Student: The target is the CRISPR-associated endonuclease Cas2 from Gammaproteobacteria: MDKPLWLISYDVSHPKRLRRIYQYCSQNGWPLQKSVFVFALNKAEKAQACQELIDLLDSDEDKLLCIPFNPTAGSFHLMPPTDLVIAHDDPRLARFVQ

The starting antibody Fv, numbered sequentially along each chain, is: VH: EVQLQESGPSLVKPSQTLSLTCSVTGDSITRGIWSWIRKFPGNKLEYMGYITYEGDTAYHPSLKSRISITRDTSKNQHYLQLSSVTTEDTATYYCANLPLAYWGEGTLVTVSA VL: DIVLTQSPATLSVTPGDSVSLSCRASQSVSILLHWYQQKSHESPRLLIKYADERVSGIPSRFSGSGSGTDFTLSINSVETEDFGMYFCQQNRISSRTFGGGTKLEIK

Co-folded model of the target and the binder:
Amino acid sequence: MDKPLWLISYDVSHPKRLRRIYQYCSQNGWPLQKSVFVFALNKAEKAQACQELIDLLDSDEDKLLCIPFNPTAGSFHLMPPTDLVIAHDDPRLARFVQ
Amino acid sequence: EVQLQESGPSLVKPSQTLSLTCSVTGDSITRGIWSWIRKFPGNKLEYMGYITYEGDTAYHPSLKSRISITRDTSKNQHYLQLSSVTTEDTATYYCANLPLAYWGEGTLVTVSA
Amino acid sequence: DIVLTQSPATLSVTPGDSVSLSCRASQSVSILLHWYQQKSHESPRLLIKYADERVSGIPSRFSGSGSGTDFTLSINSVETEDFGMYFCQQNRISSRTFGGGTKLEIK
């Protein structure tokens, strides 16, 4: 039912590529913080998203991280003004499920 | 470079299953995402679905009950099956990679009684 | 589903004219819009990806612009080899759709 969550983070030096990857991630994911997004993607969609992100980047200059996002009781993130652990069933993430 | 070629029957009767093969040369299908697209009379294009390098599939919602995309990595081929066809499935069928940079030549499939 | 509306349906021009082809999306697709050319008896060819990025090998007379819902493909000084169909395509993760096409034909 629910799609797995993925943490996607990028480090992009060129201004045009940075704007484009931000536009892509903002359209398709939920921002956690600068250059860090959460996506809700099944296996096929994750493959598509990674290929499209790589196509937007320069493989020699840019960095991309894609890892499973499984917040549990030991997980931590700080958002102004909250200190909150996000679990996989957190209602604030529900808007990424389609 | 990368080349794709569709093959299969050009005439299919209503209610039968349309089966097409895409043969890929110049790259391994285990390194890309491979798509099927069709073009109806009147120049309307429809993206049908894809199969990933890990074998996972995604399909257009209107087709999901009738479509199957599979592959044989040893033959470097991927396949389209579309069941329960009607005359409305008459189209030119293309295979392509994702992001749709390399396309096959296309094959016209006519569904007629 | 996201509907892409291309206009005009047909554009009749003389070689050397400059033209603009429109693609409008029913909801924002950000920069995730691509342009294809299809000549008679040929397969589609990718021209512009991500709204404005010309694919390697595509002549500089082709350019793309737009973001969100309104997109334009421009052809500066149309050449005889440019006549054919032009399609826009949006590529969100959960949806891929094509516009209805614009036919570019000789006047």
């Amino acid at each position: 039912m629910d799609k797995p969550l993925w943490l996607i983070s990028y480090d992009v030096s060129h201004p045009k590529r940075l704007r484009r990857i931000y536009q892509y991630c903002s359209q398709n994911g939920w921002p956690l913080q600068k250059s860090v997004f959460v996506f809700a993607l099944n296996k096929a969609e994750k493959a598509q998203a990674c290929q499209e992100l790589i196509d937007l980047l320069d493989s020699d200059e840019d960095k991309l991280l894609c890892i499973p996002f499984n917040p549990t009781a030991g997980s931590f993130h700080l958002m102004p003004p909250t200190d909150l652990v996000i679990a996989h069933d957190d209602p604030r993430l529900a808007r990424f499920v389609q | 470079e990368v080349q794709l070629q569709e093959s299969g029957p050009s005439l299919v009767k209503p209610s039968q299953t349309l089966s097409l093969t895409c043969s890929v040369t110049g790259d391994s299908i285990t390194r890309g995402i491979w798509s099927w697209i069709r073009k109806f009379p009147g120049n309307k294009l429809e993206y049908m679905g894809y199969i990933t390098y890990e074998g996972d599939t995604a399909y257009h919602p209107s087709l999901k009950s009738r479509i199957s995309i599979t592959r044989d990595t040893s033959k470097n081929q991927h396949y389209l099956q579309l069941s329960s066809v009607t005359t409305e499935d008459t189209a030119t069928y293309y295979c392509a990679n994702l992001p749709l940079a390399y396309w096959g030549e296309g094959t016209l499939v006519t569904v007629s009684a | 589903d996201i509907v892409l509306t291309q206009s005009p349906a047909t554009l009749s021009v003389t070689p050397g004219d400059s033209v603009s082809l429109s693609c409008r999306a029913s909801q924002s697709v950000s920069i995730l819009l691509h342009w294809y050319q299809q000549k008679s008896h040929e397969s589609p060819r990718l021209l512009i990806k991500y709204a404005d990025e010309r694919v390697s090998g595509i002549p500089s007379r082709f350019s793309g612009s737009g973001s969100g819902t309104d997109f334009t493909l421009s052809i500066n000084s149309v050449e005889t080899e440019d006549f054919g169909m032009y399609f826009c395509q949006q590529n969100r993760i959960s949806s891929r759709t094509f516009g209805g096409g614009t036919k570019l034909e000789i006047k």

Tutor: All structures and mutation effects here are inferred from computational predictions, not measured.

Student: What happens with heavy threonine 52 to methionine, light aspartate 52 to glutamate and light isoleucine 93 to asparagine?

Tutor: Heavy Thr52 touches target Ala44 and Ala47, light Asp52 pairs with target Arg20, and light Ile93 nestles among target Asn28, Phe39, Leu41, Glu45 and Ala49. Predicted binding is greatly reduced, and no reliable pose emerges. Polar asparagine may suit that partly hydrophobic patch poorly.

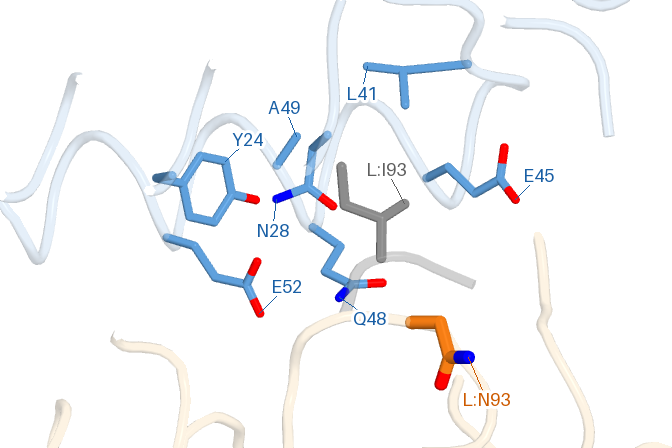
Light isoleucine 93 (gray) to asparagine (orange), overlaid on the starting pose near target Asn28, Leu41 and Ala49 (blue). Each close-up shows one of several predicted models, with close polar atoms joined by dashes; the description keeps to bonds found in a majority of the models.

Student: And heavy aspartate 56 to proline, light isoleucine 31 to serine and light leucine 32 to aspartate?

Tutor: Heavy Asp56 forms a salt bridge with target Lys43, while the light pair covers target Arg20, Gln23 and Tyr24. Predicted affinity decreases sharply. The pose is uncertain, but stripping two hydrophobic side chains from CDR-L1 could cost packing.

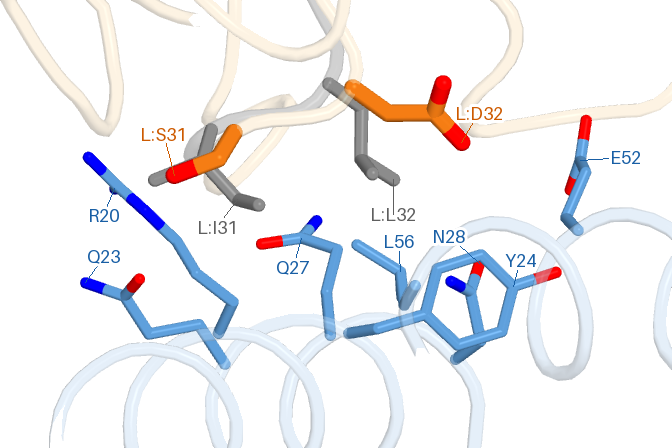
Light leucine 32 to aspartate and isoleucine 31 to serine, overlaid on the starting pose near target Arg20 and Tyr24.

Student: What about light isoleucine 31 to leucine and isoleucine 93 to valine?

Tutor: These touch target Arg20 and Gln23, and the target's Leu41 patch, respectively. The variant is predicted to bind worse. Light Leu31 keeps its partners; light Val93 gains backbone hydrogen bonds but loses target Phe39 and Ala49, perhaps being too short.

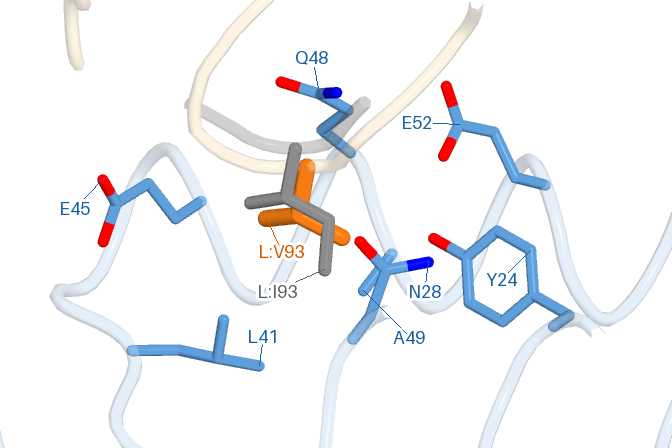
Light isoleucine 93 to valine beside target Tyr24, Asn28 and Leu41.

Student: And heavy glutamate 54 to glycine, heavy aspartate 56 to tyrosine and light aspartate 52 to glutamate?

Tutor: Heavy Glu54 grazes target Lys43, and the aspartates pair with target Lys43 and Arg20. This is predicted to diminish binding severely. Disrupted charge pairing is plausible, though there is no dependable pose to check.

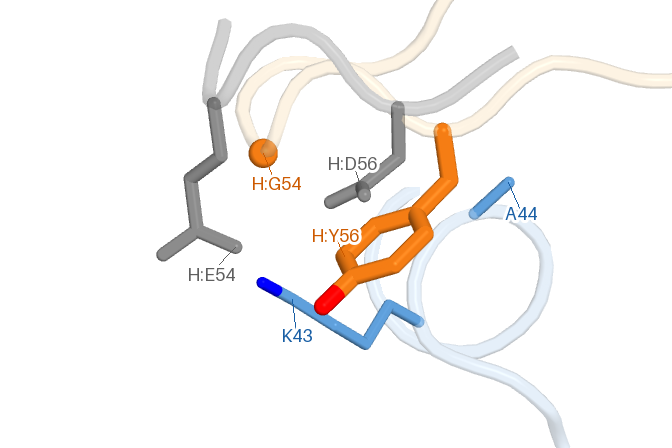
Heavy aspartate 56 to tyrosine and glutamate 54 to glycine, overlaid on the starting pose near target Lys43 and Ala44.

Student: How do light serine 30 to histidine and asparagine 91 to tyrosine fare?

Tutor: Light Ser30 rests against target Gln27, and light Asn91 hydrogen-bonds to target Glu52. Predicted binding is reduced. Both replacements hydrogen-bond to those partners, but light Arg96 loses its bond to target Gln48, possibly through crowding.

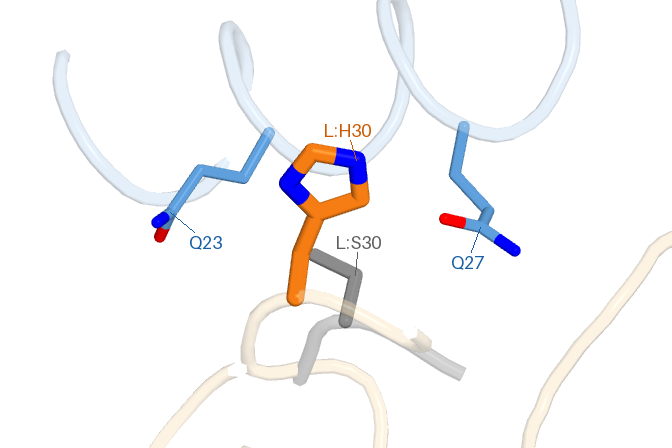
Light serine 30 to histidine beside target Gln23 and Gln27.

Student: And light isoleucine 31 to tyrosine with asparagine 91 to arginine?

Tutor: The first touches target Arg20 and Gln23, the second target Glu52. The variant is predicted to bind far worse, with no trustworthy pose. Arginine could complement glutamate, but these side chains may be too bulky.

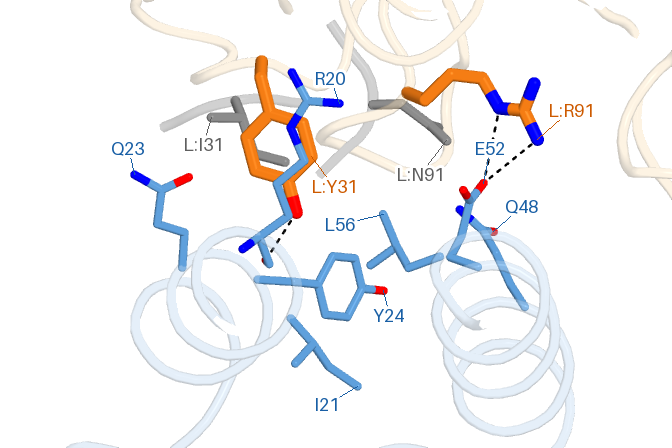
Light isoleucine 31 to tyrosine and asparagine 91 to arginine near target Arg20, Tyr24 and Glu52.

Student: What about heavy proline 99 to tyrosine, heavy alanine 101 to glycine and light arginine 96 to isoleucine?

Tutor: Heavy Pro99 grazes target Gln51, heavy Ala101 has no lasting contact, and light Arg96 hydrogen-bonds to target Gln48. Predicted affinity increases, so this replaces the starting design as our reference. Heavy Tyr99 lies against target Gln51 and hydrogen-bonds to Glu52, which may outweigh the bond that light Ile96 gives up. Heavy Gly101 still has no steady partner.

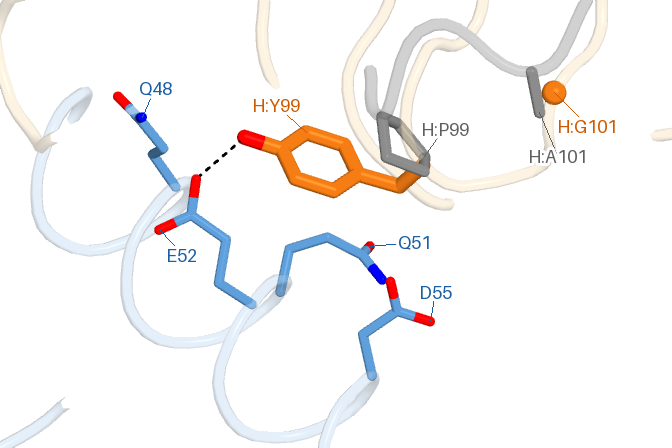
Heavy proline 99 to tyrosine and alanine 101 to glycine, with target Gln51 and Glu52.

Student: And heavy tyrosine 99 to phenylalanine with light serine 28 to aspartate?

Tutor: The originals hydrogen-bond to target Glu52 and Gln27, respectively. The pair is predicted to diminish binding. Light Asp28 has a backbone bond with target Gln27, while heavy Phe99 keeps only the packing, suggesting that the hydroxyl matters.

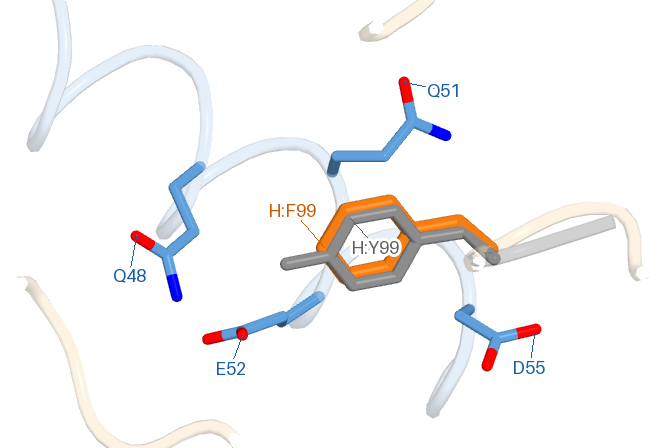
Heavy tyrosine 99 to phenylalanine beside target Gln51 and Glu52.

Student: What of heavy tyrosine 50 to serine, light aspartate 52 to glutamine and light asparagine 91 to glutamine?

Tutor: Heavy Tyr50 hydrogen-bonds to target Ala44 and Gln48, light Asp52 pairs with target Lys16 and Arg20, and light Asn91 bonds to target Gln48 and Glu52. Predicted affinity decreases. Light Gln91 retains its bonds, heavy Ser50 loses contact, and neutral light Gln52 forfeits both salt bridges, a plausible cost.

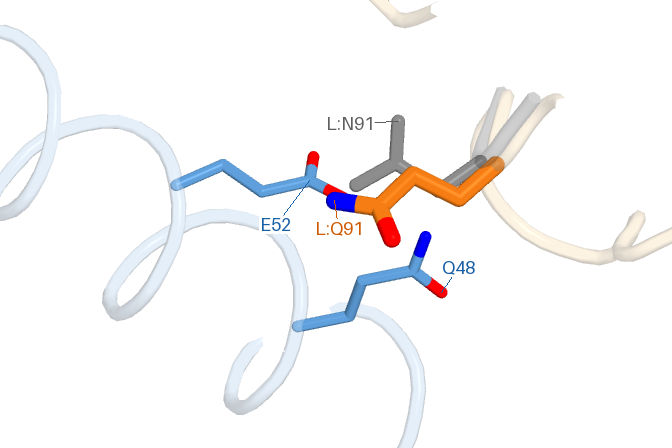
Light asparagine 91 to glutamine beside target Gln48 and Glu52.

Student: And heavy isoleucine 33 to threonine, heavy tyrosine 53 to aspartate and light tyrosine 50 to lysine?

Tutor: Both heavy residues cover target Ala47, while light Tyr50 contacts target Arg20, Asp55 and Leu56. Predicted binding is drastically reduced. No pose is reliable, but polar and charged replacements probably sacrifice hydrophobic packing.

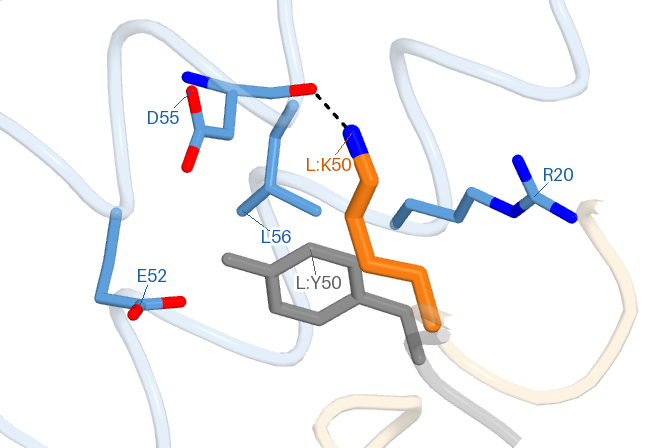
Light tyrosine 50 to lysine, with target Arg20, Asp55 and Leu56.

Student: What does heavy tyrosine 99 to serine do alone?

Tutor: The tyrosine meets target Gln51 and bonds to Glu52. With serine, the antibody is predicted to bind worse. Heavy Ser99 bonds to target Asp55 instead, and light Tyr50 loses that partner. Apparently a hydroxyl here needs the ring's reach and packing.

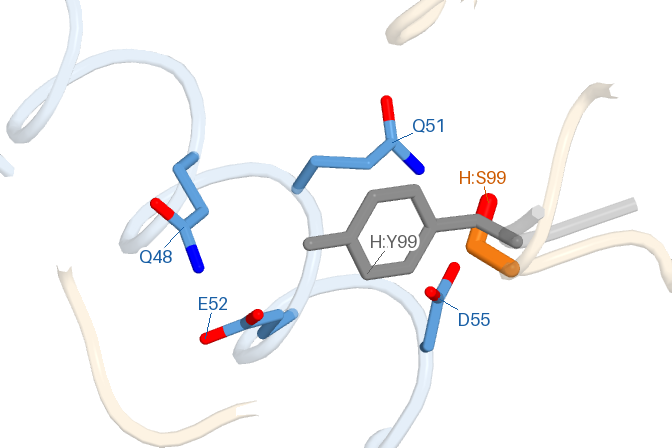
Heavy tyrosine 99 to serine near target Gln51, Glu52 and Asp55.

Student: And light asparagine 91 to serine?

Tutor: The asparagine hydrogen-bonds to target Glu52 and, through the backbone, Gln48. This mutation is predicted to boost binding and joins the reference. Serine keeps both bonds, while heavy Tyr99 and light Ser94 gain bonds to target Gln48. A smaller side chain may let its neighbors settle closer.

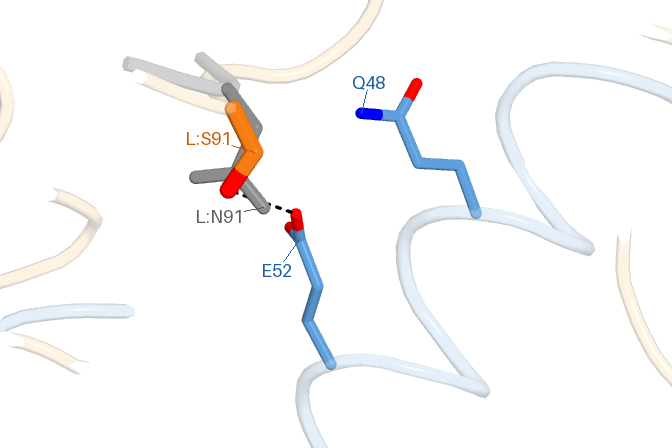
Light asparagine 91 to serine beside target Gln48 and Glu52.

Student: What about heavy tyrosine 50 to serine by itself?

Tutor: That tyrosine touches and bonds to target Ala44 and Gln48. Predicted binding is essentially unchanged, and the reference keeps tyrosine. Serine makes no lasting contact, so those interactions seem dispensable. This hints that the light mutations caused the earlier loss in combination.

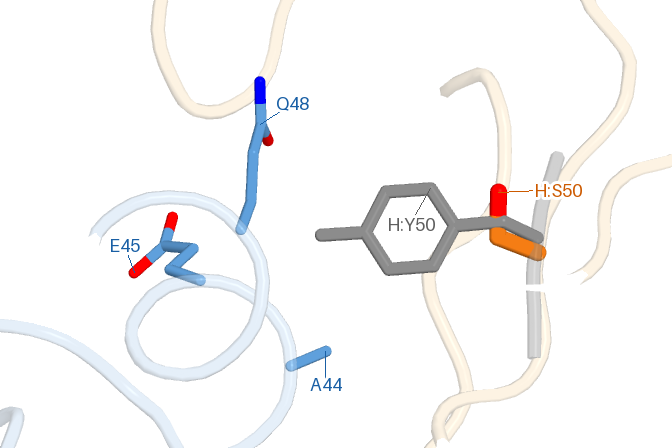
Heavy tyrosine 50 to serine near target Ala44 and Gln48.

Student: And heavy tyrosine 50 to alanine, light serine 91 to histidine and light isoleucine 93 to histidine?

Tutor: The first two bond to target Gln48, among other partners, and the third occupies the target's Leu41 patch. Predicted affinity decreases steeply. Heavy Ala50 hardly reaches the target, light His91 presses against target Glu52, and light His93 loses target Glu45 and Ala49. The rings may fit poorly.

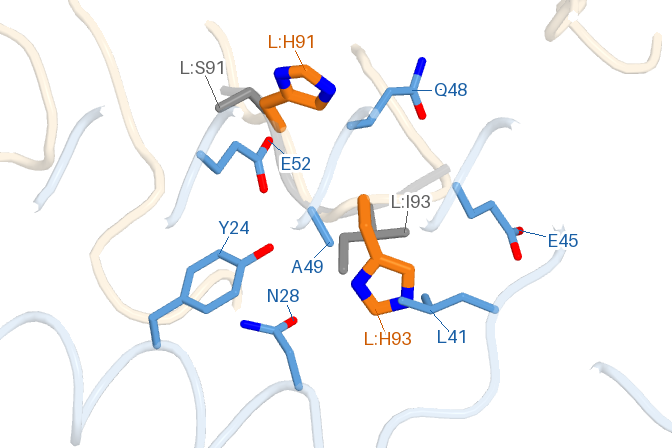
Light isoleucine 93 to histidine and serine 91 to histidine near target Leu41, Gln48 and Glu52.

Student: How about heavy aspartate 56 to glutamate, light leucine 32 to isoleucine and light tyrosine 50 to valine?

Tutor: Heavy Asp56 touches target Lys43 and Ala44, light Leu32 meets target Tyr24, and light Tyr50 spans target Arg20, Glu52, Asp55 and Leu56. The variant is predicted to bind much worse. The first two replacements keep their partners, but light Val50 loses target Glu52 and the Asp55 hydrogen bond, making it the likeliest cause.

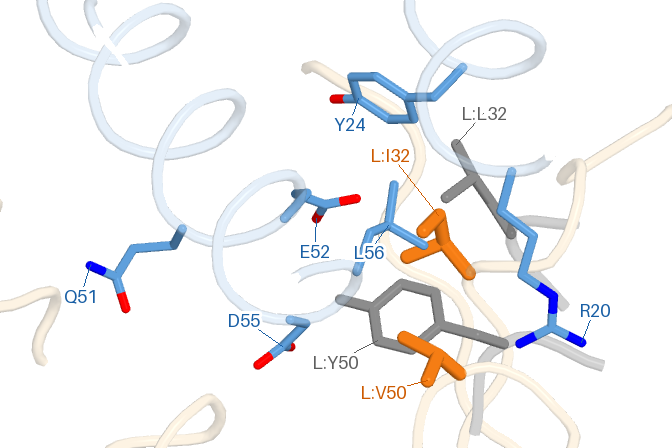
Light tyrosine 50 to valine and leucine 32 to isoleucine near target Tyr24, Asp55 and Leu56.

Student: And light serine 30 to threonine with isoleucine 31 to methionine?

Tutor: Light Ser30 now only brushes target Gln23, Tyr24 and Gln27, and light Ile31 touches target Arg20 and Leu56. Predicted binding is improved, and both mutations enter the reference. Light Thr30 meets target Gln23 and hydrogen-bonds to Gln27, light Met31 keeps both partners, and light Glu53 gains a salt bridge to target Arg20. An extra methyl and a flexible neighbor may seat the loop more snugly.

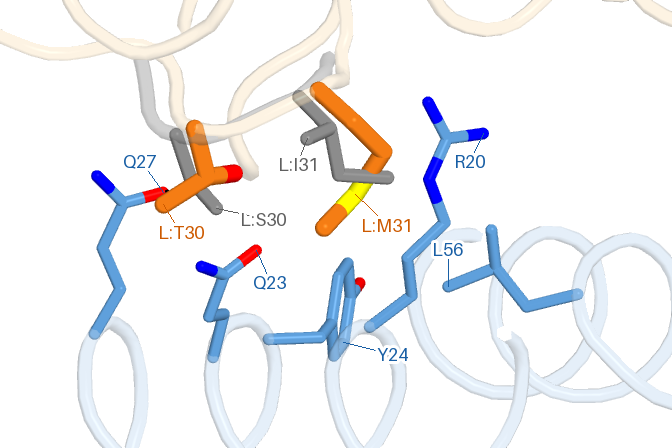
Light isoleucine 31 to methionine and serine 30 to threonine near target Arg20, Gln27 and Leu56.

Student: What about heavy threonine 57 to tyrosine and light tyrosine 50 to asparagine?

Tutor: Heavy Thr57 skims target Ala44, while light Tyr50 engages target Arg20, Asp55 and Leu56. This is predicted to diminish binding greatly, leaving the pose unresolved. Losing the light tyrosine is again a plausible explanation.

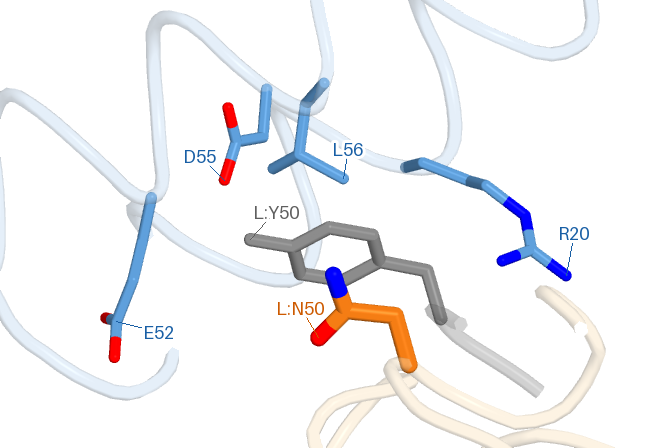
Light tyrosine 50 to asparagine, with target Arg20, Asp55 and Leu56.

Student: And light threonine 30 to serine, methionine 31 to phenylalanine and isoleucine 93 to leucine?

Tutor: These sit around target Gln27, Arg20 and Leu41, respectively. Predicted affinity decreases. Light Phe31 and Leu93 retain their partners, but light Ser30 loses the bond to target Gln27, and heavy Tyr50 releases target Gln48. A looser CDR-L1 may contribute.

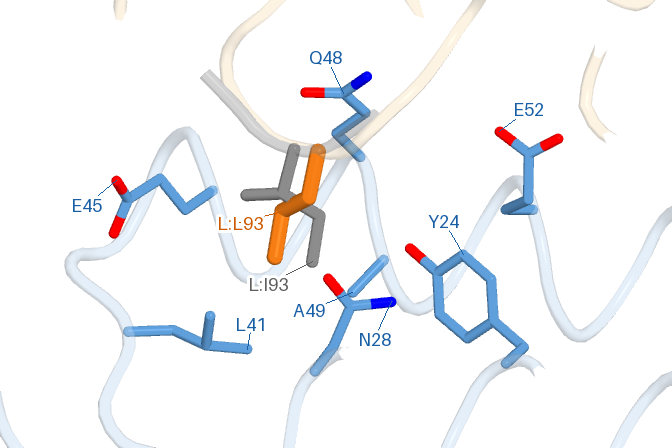
Light isoleucine 93 to leucine beside target Asn28, Leu41 and Gln48.

Student: Which design comes out best overall?

Tutor: It carries heavy Tyr99 and Gly101 with light Thr30, Met31, Ser91 and Ile96, and is predicted to bind far better than the start: VH: EVQLQESGPSLVKPSQTLSLTCSVTGDSITRGIWSWIRKFPGNKLEYMGYITYEGDTAYHPSLKSRISITRDTSKNQHYLQLSSVTTEDTATYYCANLYLGYWGEGTLVTVSA VL: DIVLTQSPATLSVTPGDSVSLSCRASQSVTMLLHWYQQKSHESPRLLIKYADERVSGIPSRFSGSGSGTDFTLSINSVETEDFGMYFCQQSRISSITFGGGTKLEIK

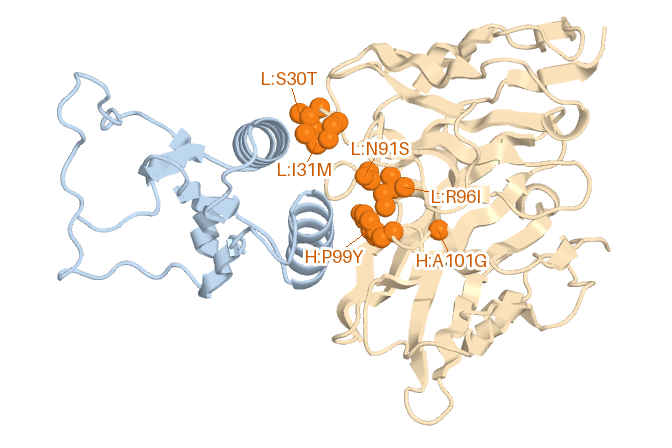
The final complex, with the target pale blue, the binder pale orange and mutated side chains as orange spheres.

Student: What does this target want from a binder?

Tutor: The predictions favor tyrosines at heavy 99 and light 50, combining packing with hydrogen bonds along the target helix bearing Gln48, Glu52 and Asp55, and a small polar serine at light 91. They also favor threonine at light 30 for target Gln27, hydrophobic side chains at light 31 and 32, isoleucine at light 93 for the target's Leu41 patch, and acidic light Asp52 and Glu53 facing target Arg20. Heavy Ile33, Thr52 and Tyr53 cover target Ala47, while heavy Tyr50 appears replaceable.

The predictions discourage larger residues at light 91, replacing light Tyr50, Asp52 or Ile93, and putting charges where hydrophobic side chains pack. Only the preferences at heavy 99 and light 91 rest on single mutations; the others are inferred from combinations and modelled contacts.